Mutating a nanobody against a glycosyl-hydrolase 97 domain protein

The target is a glycosyl-hydrolase 97 N-terminal domain-containing protein from Flavobacteriales.

Target sequence: MRPLLLAPLVVLVACSGAKDVPLAEWNSPFSVQAASIENDTLNVTVQYGGGFREHAFRLVADEAATKSLPRQLPIRIEHESNGDMGRALIAEERAFDLRHLRDPSQGRIVLHLTGWDSPLEYVYLQ

Starting nanobody, numbered sequentially along the chain: QVKLEESGGGSVQTGGSLRLTCAASGRTSSIKIVGWFRQAPGKEREFVSGINWRGSTTGYADSVKGRFTISRDNAKNTVDLQMNSLKPEDTAIYYCAAGKPGSPYLPESKYNYWGQGTQVTVSS

Modelled complex:
């Protein structure tokens, strides 16, 4: 019988205030205003609130595309505000490399971006 | 080493439009962001709108969203602020400012160069 199952590791992380920026959560709100693919690049215009700090964006894909032909792959963009409390409305162009999403057995894949109604066709030649 | 000159200010009635222009000269290669600020009588100067030098990022204060449009003309080294649907609350001296790289638009400390300001007056 083990009475110490819940001995919490001492949490030395009690971040507060502006100088104690919390760990990135990648769940800050934003919207997609434009999206297109050129060559191997997904170009997106993102809109968010801010103005005091730099923001980060990353492209995330589901583990596997569908078995359909052409393959269908859900993708999303995640936003980290870095604790920016600014209330300016910012619109910004961001670019993401798509080469890691290629299906080597196919010449194209259809990407479904969360927050964008139109499928995005990524055409590549092996 | 950068000089900024505002133009386009003046008087209009409520609901009117004005276009402000900020012309940059000198070492413009050092400019990464341009912002418009305004100061009404008896108030602190506040951010209005900003744009990066490439024109790929724009920002607007909540009070001017949907009414003001910032744009950049690379060929002329100018930044314009189109102000539509003007209200008496928009009455202020409008300043063009230019500054350091990055996305923070709101802090005045990011802006190293300032124009002399141009008056905008919106009457009822």
């Amino acid at each position: 019988m083990r009475p110490l199952l819940l001995a919490p590791l001492v949490v030395l992380v009690a971040c507060s205030g502006a100088k104690d920026v919390p760990l990135a959560e990648w769940n800050s709100p934003f919207s997609v205003q434009a999206a297109s693919i050129e060559n191997d690049t997904l170009n997106v215009t993102v809109q968010y609130g801010g103005g005091f700090r730099e923001h980060a964006f990353r492209l995330v894909a589901d583990e596997a595309a569908t078995k359909s032909l052409p393959r269908q792959l859900p993708i999303r963009i995640e936003h980290e505000s870095n604790g920016d409390m600014g209330r300016a409305l910012i619109a910004e162009e961001r670019a993401f490399d798509l080469r890691h999403l290629r299906d080597p057995s196919q010449g194209r894949i259809v990407l479904h971006l969360t927050g964008w109604d139109s499928p995005l066709e990524y055409v590549y030649l092996q | 080493q950068v000089k900024l000159e505002e133009s386009g200010g003046g008087s209009v009635q409520t609901g009117g439009s004005l276009r402000l222009t900020c012309a940059a000269s000198g070492r413009t290669s050092s400019i990464k962001i341009v912002g418009w600020f305004r100061q009404a009588p008896g108030k602190e100067r506040e951010f209005v709108s900003g744009i990066n030098w490439r024109g790929s990022t724009t920002g607007y204060a909540d009070s001017v969203k949907g009414r003001f449009t910032i744009s950049r003309d690379n060929a002329k080294n100018t930044v314009d602020l189109q102000m539509n649907s003007l209200k008496p609350e928009d009455t202020a001296i409008y300043y063009c400012a230019a500054g350091k790289p990055g996305s923070p638009y709101l802090p005045e400390s990011k802006y190293n160069y300032w124009g002399q300001g141009t008056q905008v007056t919106v009457s009822s």

All structures and effects on binding described here are computed, and none has been measured.

Problem: What does S56Y/L106M, with one mutation in CDR2 and one in CDR3, do to the starting nanobody?

Solution: The mutant is far inferior by the score, so the start remains the parent, the best design so far. There, binder Ser56 lies against target Glu93 and shares a backbone hydrogen bond with it. Binder Leu106 bonds to the backbone of target Gly51 and nestles against Gly51, Phe52 and Ala88. The mutant cannot be placed reliably on the target, and this pair alone cannot show which mutation is responsible.

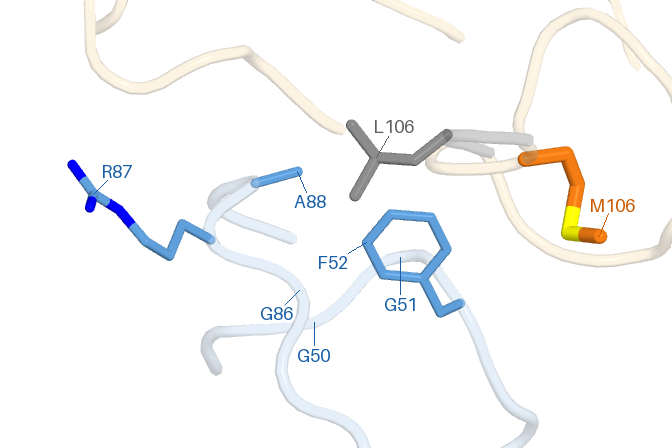
L106M is overlaid on the parent's pose, with the old side chain gray, the new one orange and target residues, including Gly51, Phe52 and Ala88, blue. In every panel, a dashed line is a polar contact in that particular model; the text goes by what most predictions agree on, which may be fewer bonds.

Problem: How does T58V/P104V, which puts a valine in both CDR2 and CDR3, compare with the parent?

Solution: By the score it is far inferior. Binder Thr58 originally makes a backbone hydrogen bond with target Ala91, while binder Pro104 rests on target Phe52. The valines remove a hydroxyl group and a rigid ring together, and no dependable binding geometry emerges. Either change could be the cause.

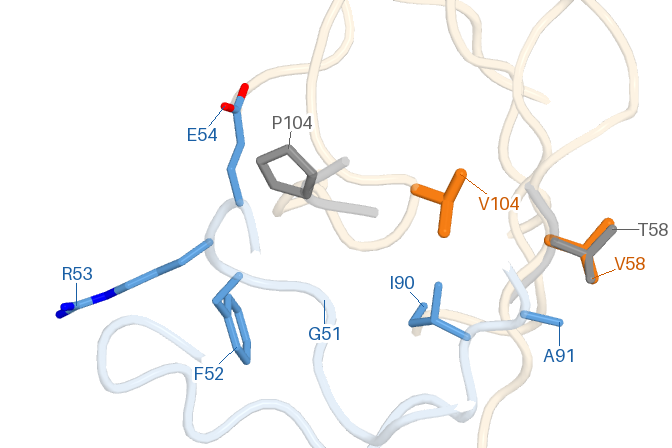
T58V/P104V is overlaid on the parent's pose near target Phe52, Arg53, Ile90 and Ala91.

Problem: What happens with L106G alone in CDR3?

Solution: This mutant is inferior by the score, by a wide margin. Glycine has no side chain to replace leucine's against target Gly51, Phe52 and Ala88, and the modelled complex becomes uncertain. Lost hydrophobic packing and a floppier loop are both plausible reasons.

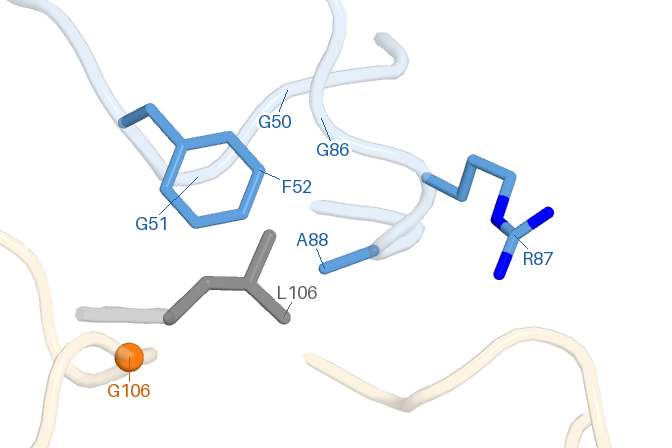
L106G is shown beside target Gly51, Phe52 and Ala88.

Problem: Y105H exchanges one aromatic ring for another in CDR3. How does it fare?

Solution: It is far inferior by the score. Binder Tyr105 makes a backbone hydrogen bond with target Gly51 and leans on target Ile90, whereas the mutant has no trustworthy placement. The smaller, more polar histidine is probably a poorer partner for isoleucine.

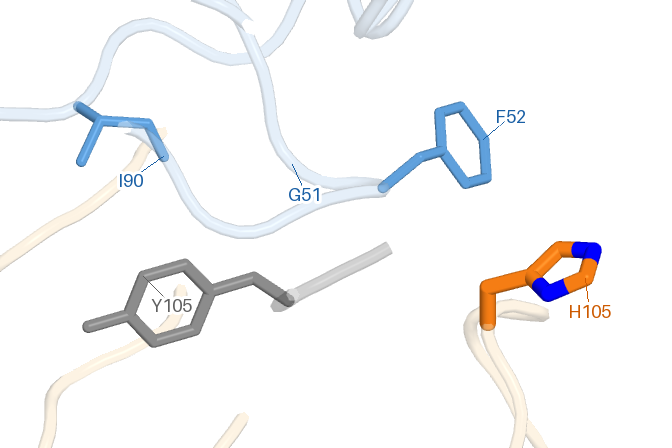
Y105H is overlaid on the parent's pose by target Gly51, Phe52 and Ile90.

Problem: What is the effect of I33M in CDR1?

Solution: The mutant is far superior by the score and becomes the parent. Neither Ile33 nor Met33 of the binder keeps a consistent contact with the target, so the contacts do not explain the gain. An unbranched, flexible side chain might help the binding loops settle, but that is conjecture.

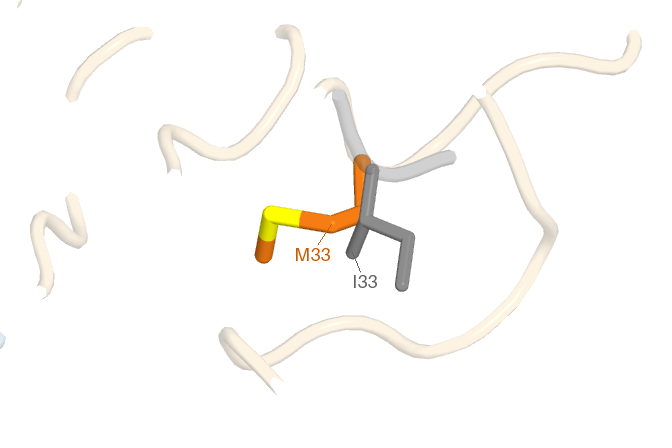
I33M is shown with no target residue near enough to draw.

Problem: With Met33 carried forward, what does P107Y do in CDR3?

Solution: The result is inferior by the score. Binder Pro107 sits against target Phe52, and so does Tyr107, leaving the decline unexplained by contacts. Proline's restricted backbone may help shape the loop in a way tyrosine cannot.

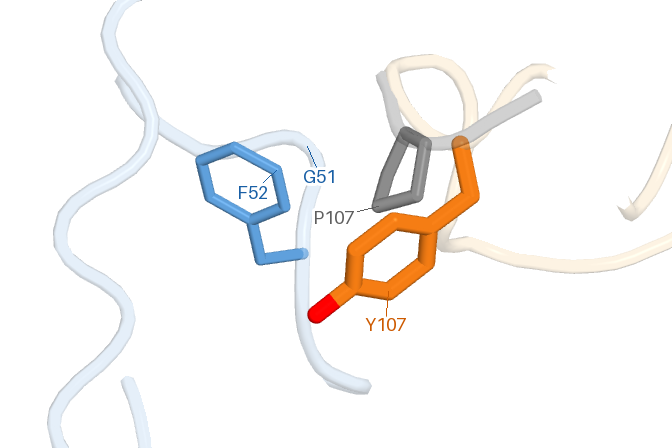
P107Y is shown next to target Gly51 and Phe52.

Problem: How does the parent respond to L106Q in CDR3?

Solution: By the score, the glutamine mutant is far inferior. Where binder Leu106 fits against target Gly51, Phe52 and Ala88, Gln106 yields no reliable complex. Glutamine is close to leucine in size but ends in a polar amide, which suggests that this patch needs a nonpolar partner of suitable shape.

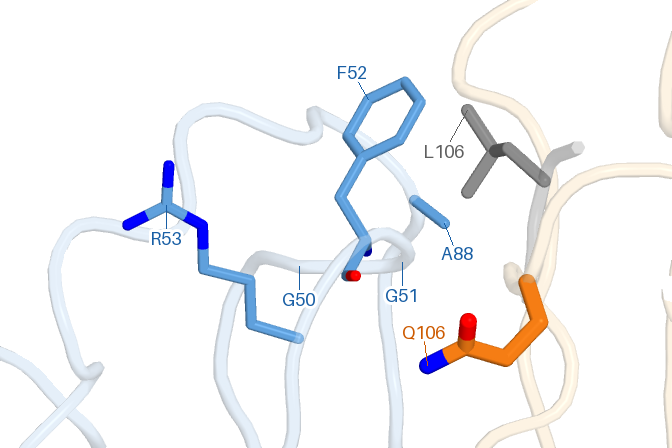
L106Q is overlaid on the parent's pose among target Gly51, Phe52 and Ala88.

Problem: M33I/P101K restores the CDR1 isoleucine and adds a lysine to CDR3. What follows?

Solution: The pair is far inferior by the score. Neither binder Met33 nor Pro101 touches the target steadily, yet the mutant's docking becomes uncertain. Undoing the earlier gain probably contributes, and the lysine's own effect cannot be separated out.

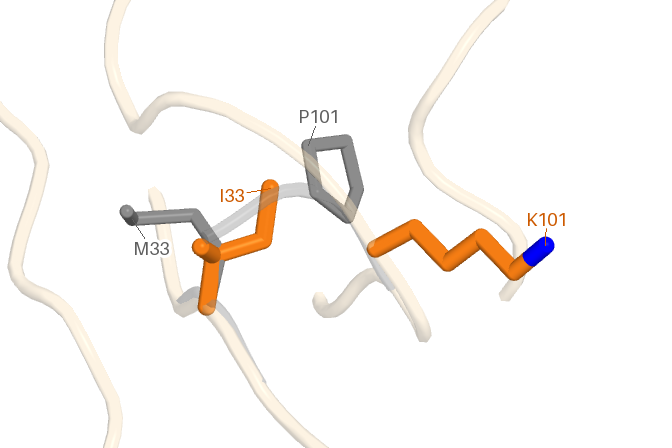
M33I/P101K is overlaid on the parent's pose, with no target residue within drawing range.

Problem: Where does G59K, in CDR2, stand against the parent?

Solution: It is far inferior by the score. Binder Gly59 only grazes target Leu89 and Ile90, and with lysine there is no convincing bound arrangement. A positive charge may be hard to accommodate beside these hydrophobic strand residues.

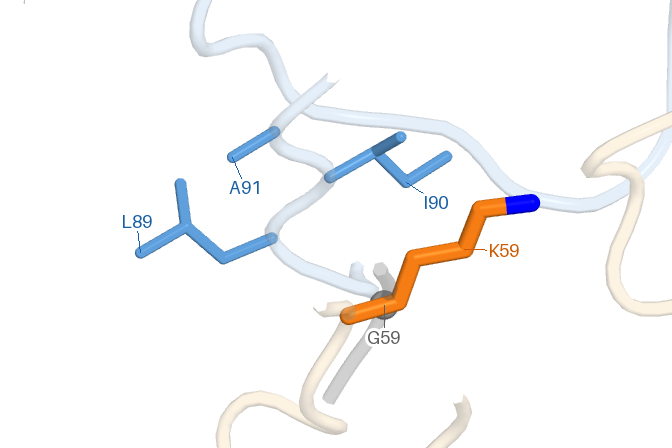
G59K is shown alongside target Leu89, Ile90 and Ala91.

Problem: What comes of T57S/G102R, which trims a CDR2 side chain and adds an arginine to CDR3?

Solution: Superior by the score, this mutant becomes the parent. Binder Thr57 lies against target Glu92, and Ser57 keeps that contact while adding a hydrogen bond to it. Without the methyl group, the hydroxyl may turn more freely toward the glutamate. Binder position 102 has no lasting target contact as glycine or arginine, but nearby Pro104 now also meets target Arg53. Neither mutation can be given sole credit.

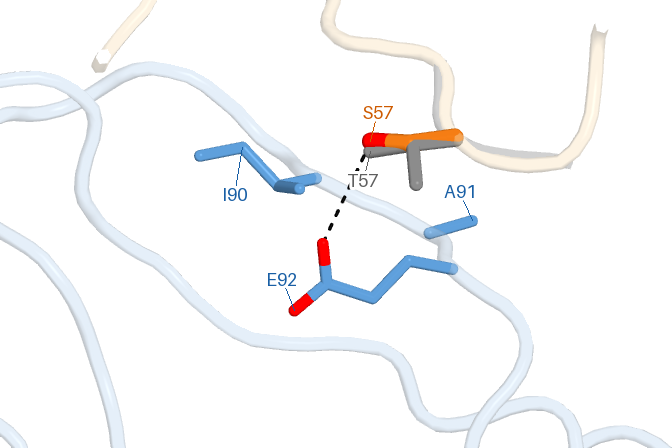
T57S is shown with target Ile90, Ala91 and Glu92.

Problem: The parent now carries I33M/T57S/G102R. What does L106G do in this background?

Solution: Once again it is far inferior by the score. In this parent, binder Leu106 has its backbone bond to target Gly51 and presses against Gly51 and Phe52. With glycine the complex is no longer predicted with confidence, so the accumulated mutations apparently cannot stand in for the leucine.

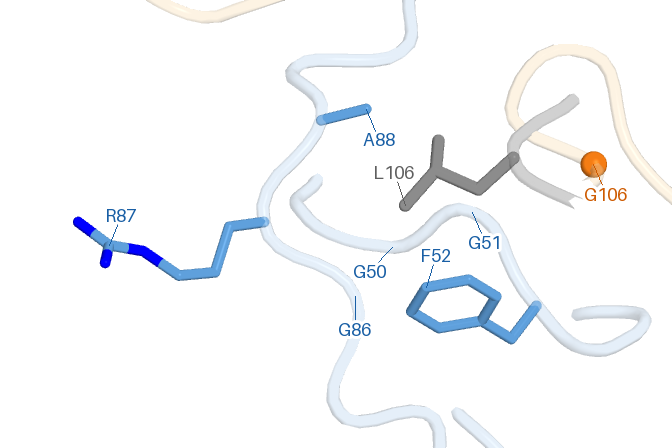
L106G is shown near target Gly51, Phe52 and Ala88.

Problem: S56Y/G59M enlarges two CDR2 residues. How does it compare?

Solution: It is about level by the score, and the parent is kept. Binder Tyr56 preserves serine's backbone bond and packing with target Glu93. Binder Met59 reaches target Gly51, Ala88 and Ile90, where glycine merely brushed Leu89 and Ile90. Meanwhile, binder Tyr105 takes over target Phe52 and Arg53 from binder Pro104 and loses its backbone bond to target Gly51. These gains and losses may cancel.

The tolerance of methionine hints that lysine's trouble at position 59 is charge more than bulk. Likewise, the tolerance of Tyr56 casts suspicion on L106M in the first mutant, although the backgrounds differ.

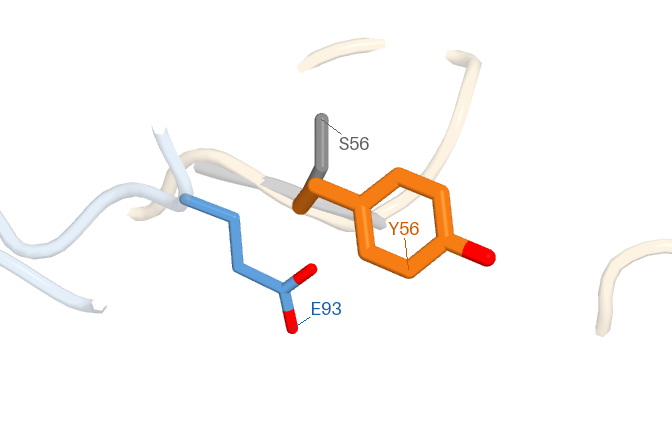
S56Y is shown beside target Glu93.

Problem: What does T58N, a swap between polar residues in CDR2, bring about?

Solution: The mutant proves far inferior by the score. The backbone hydrogen bond between binder Thr58 and target Ala91 dwindles to a faint touch with Asn58. Binder Ser57 also loses its hydrogen bond to target Glu92, and binder Pro104 parts from target Arg53. Threonine favors an extended backbone more than asparagine does, so it may keep CDR2 aligned with the target strand.

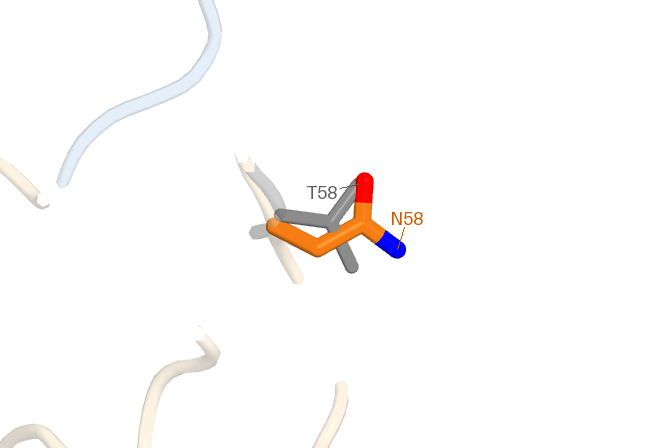
T58N is shown with the parent overlaid on the mutant's pose and no target residue close enough to draw.

Problem: How does P104V in CDR3 fare on its own?

Solution: By the score it is roughly equal to the parent, which stays. Binder Pro104 contacts target Phe52 and Arg53, while Val104 only skims target Gly51 and Ile90. Binder Tyr105 picks up Phe52 and Arg53, perhaps compensating, though it gives up Ile90 and its backbone bond to Gly51. This points toward T58V as the liability in the earlier double valine mutant, with the caution that the parent has since changed.

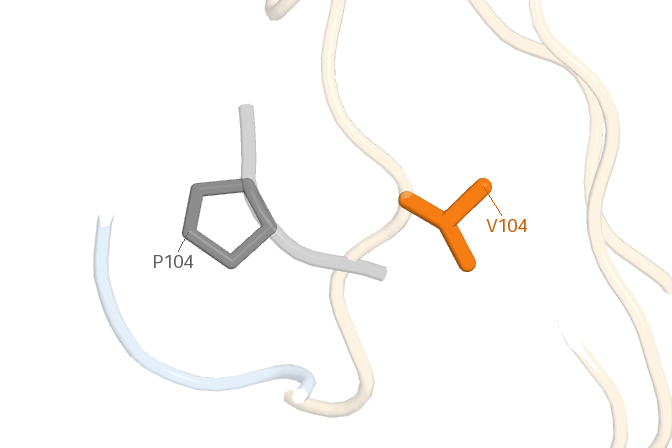
P104V is shown with the parent overlaid on the mutant's pose and no target residue in range.

Problem: What is the outcome of T58P/L106Y, spanning CDR2 and CDR3?

Solution: It is far inferior by the score. The parent joins binder Thr58 to target Ala91 and seats binder Leu106 on target Gly51 and Phe52, but the mutant has no credible placement. Proline lacks the amide hydrogen used in strand pairing, and tyrosine may not fit the leucine's site. Either or both could account for the loss.

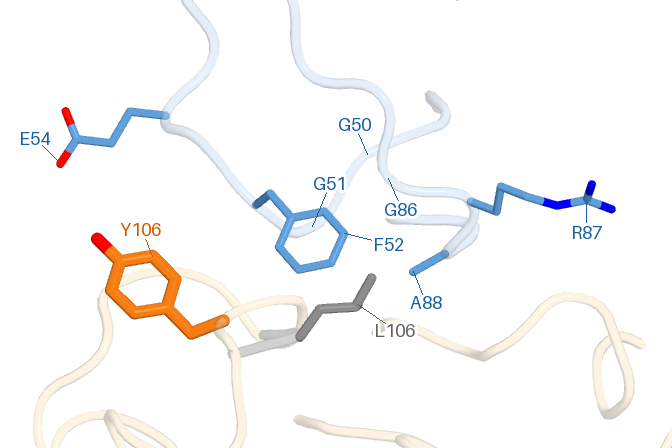
L106Y is overlaid on the parent's pose near target Gly51, Phe52 and Ala88.

The best design overall is I33M/T57S/G102R. It is far superior to the start by the score, and its interface is predicted with moderate confidence.

Final sequence: QVKLEESGGGSVQTGGSLRLTCAASGRTSSIKMVGWFRQAPGKEREFVSGINWRGSSTGYADSVKGRFTISRDNAKNTVDLQMNSLKPEDTAIYYCAAGKPRSPYLPESKYNYWGQGTQVTVSS

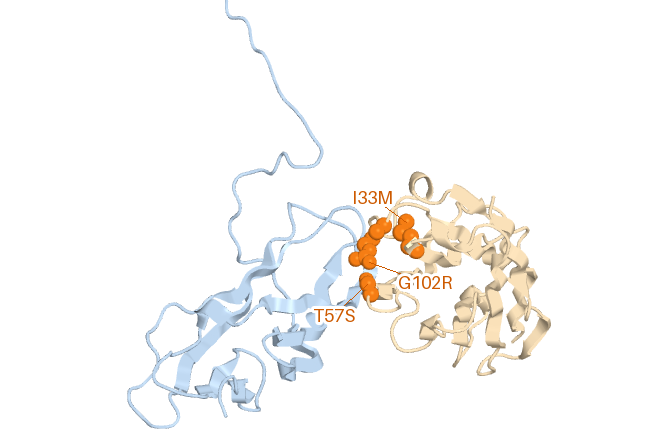
The final complex is shown with the target pale blue, the binder pale orange and the side chains of I33M/T57S/G102R as orange spheres.

The predictions favor a binder that pairs with the target strand from Leu89 to Glu93. Binder Ser56, Thr58 and framework Tyr60 make backbone hydrogen bonds with target Glu93, Ala91 and Leu89, respectively, and framework Lys65 also rests on Leu89. Threonine is the preferred residue among those tried at position 58. Binder Ser57, which hydrogen-bonds to target Glu92, is favored together with Arg102, and Met33 is favored despite having no steady contact.

The other anchor is CDR3 against target Gly51, Phe52, Arg53 and Ile90. Here the predictions favor a binder with hydrophobic Leu106, the large aromatic ring of Tyr105 and rigid Pro107. Binder positions 56, 59 and 104 allow some change, though without gain. The predictions argue against glycine or glutamine at 106, histidine at 105, tyrosine at 107, asparagine at 58 and lysine at 59. Methionine or tyrosine at 106 and valine or proline at 58 are also suspect, although they appear only in double mutants.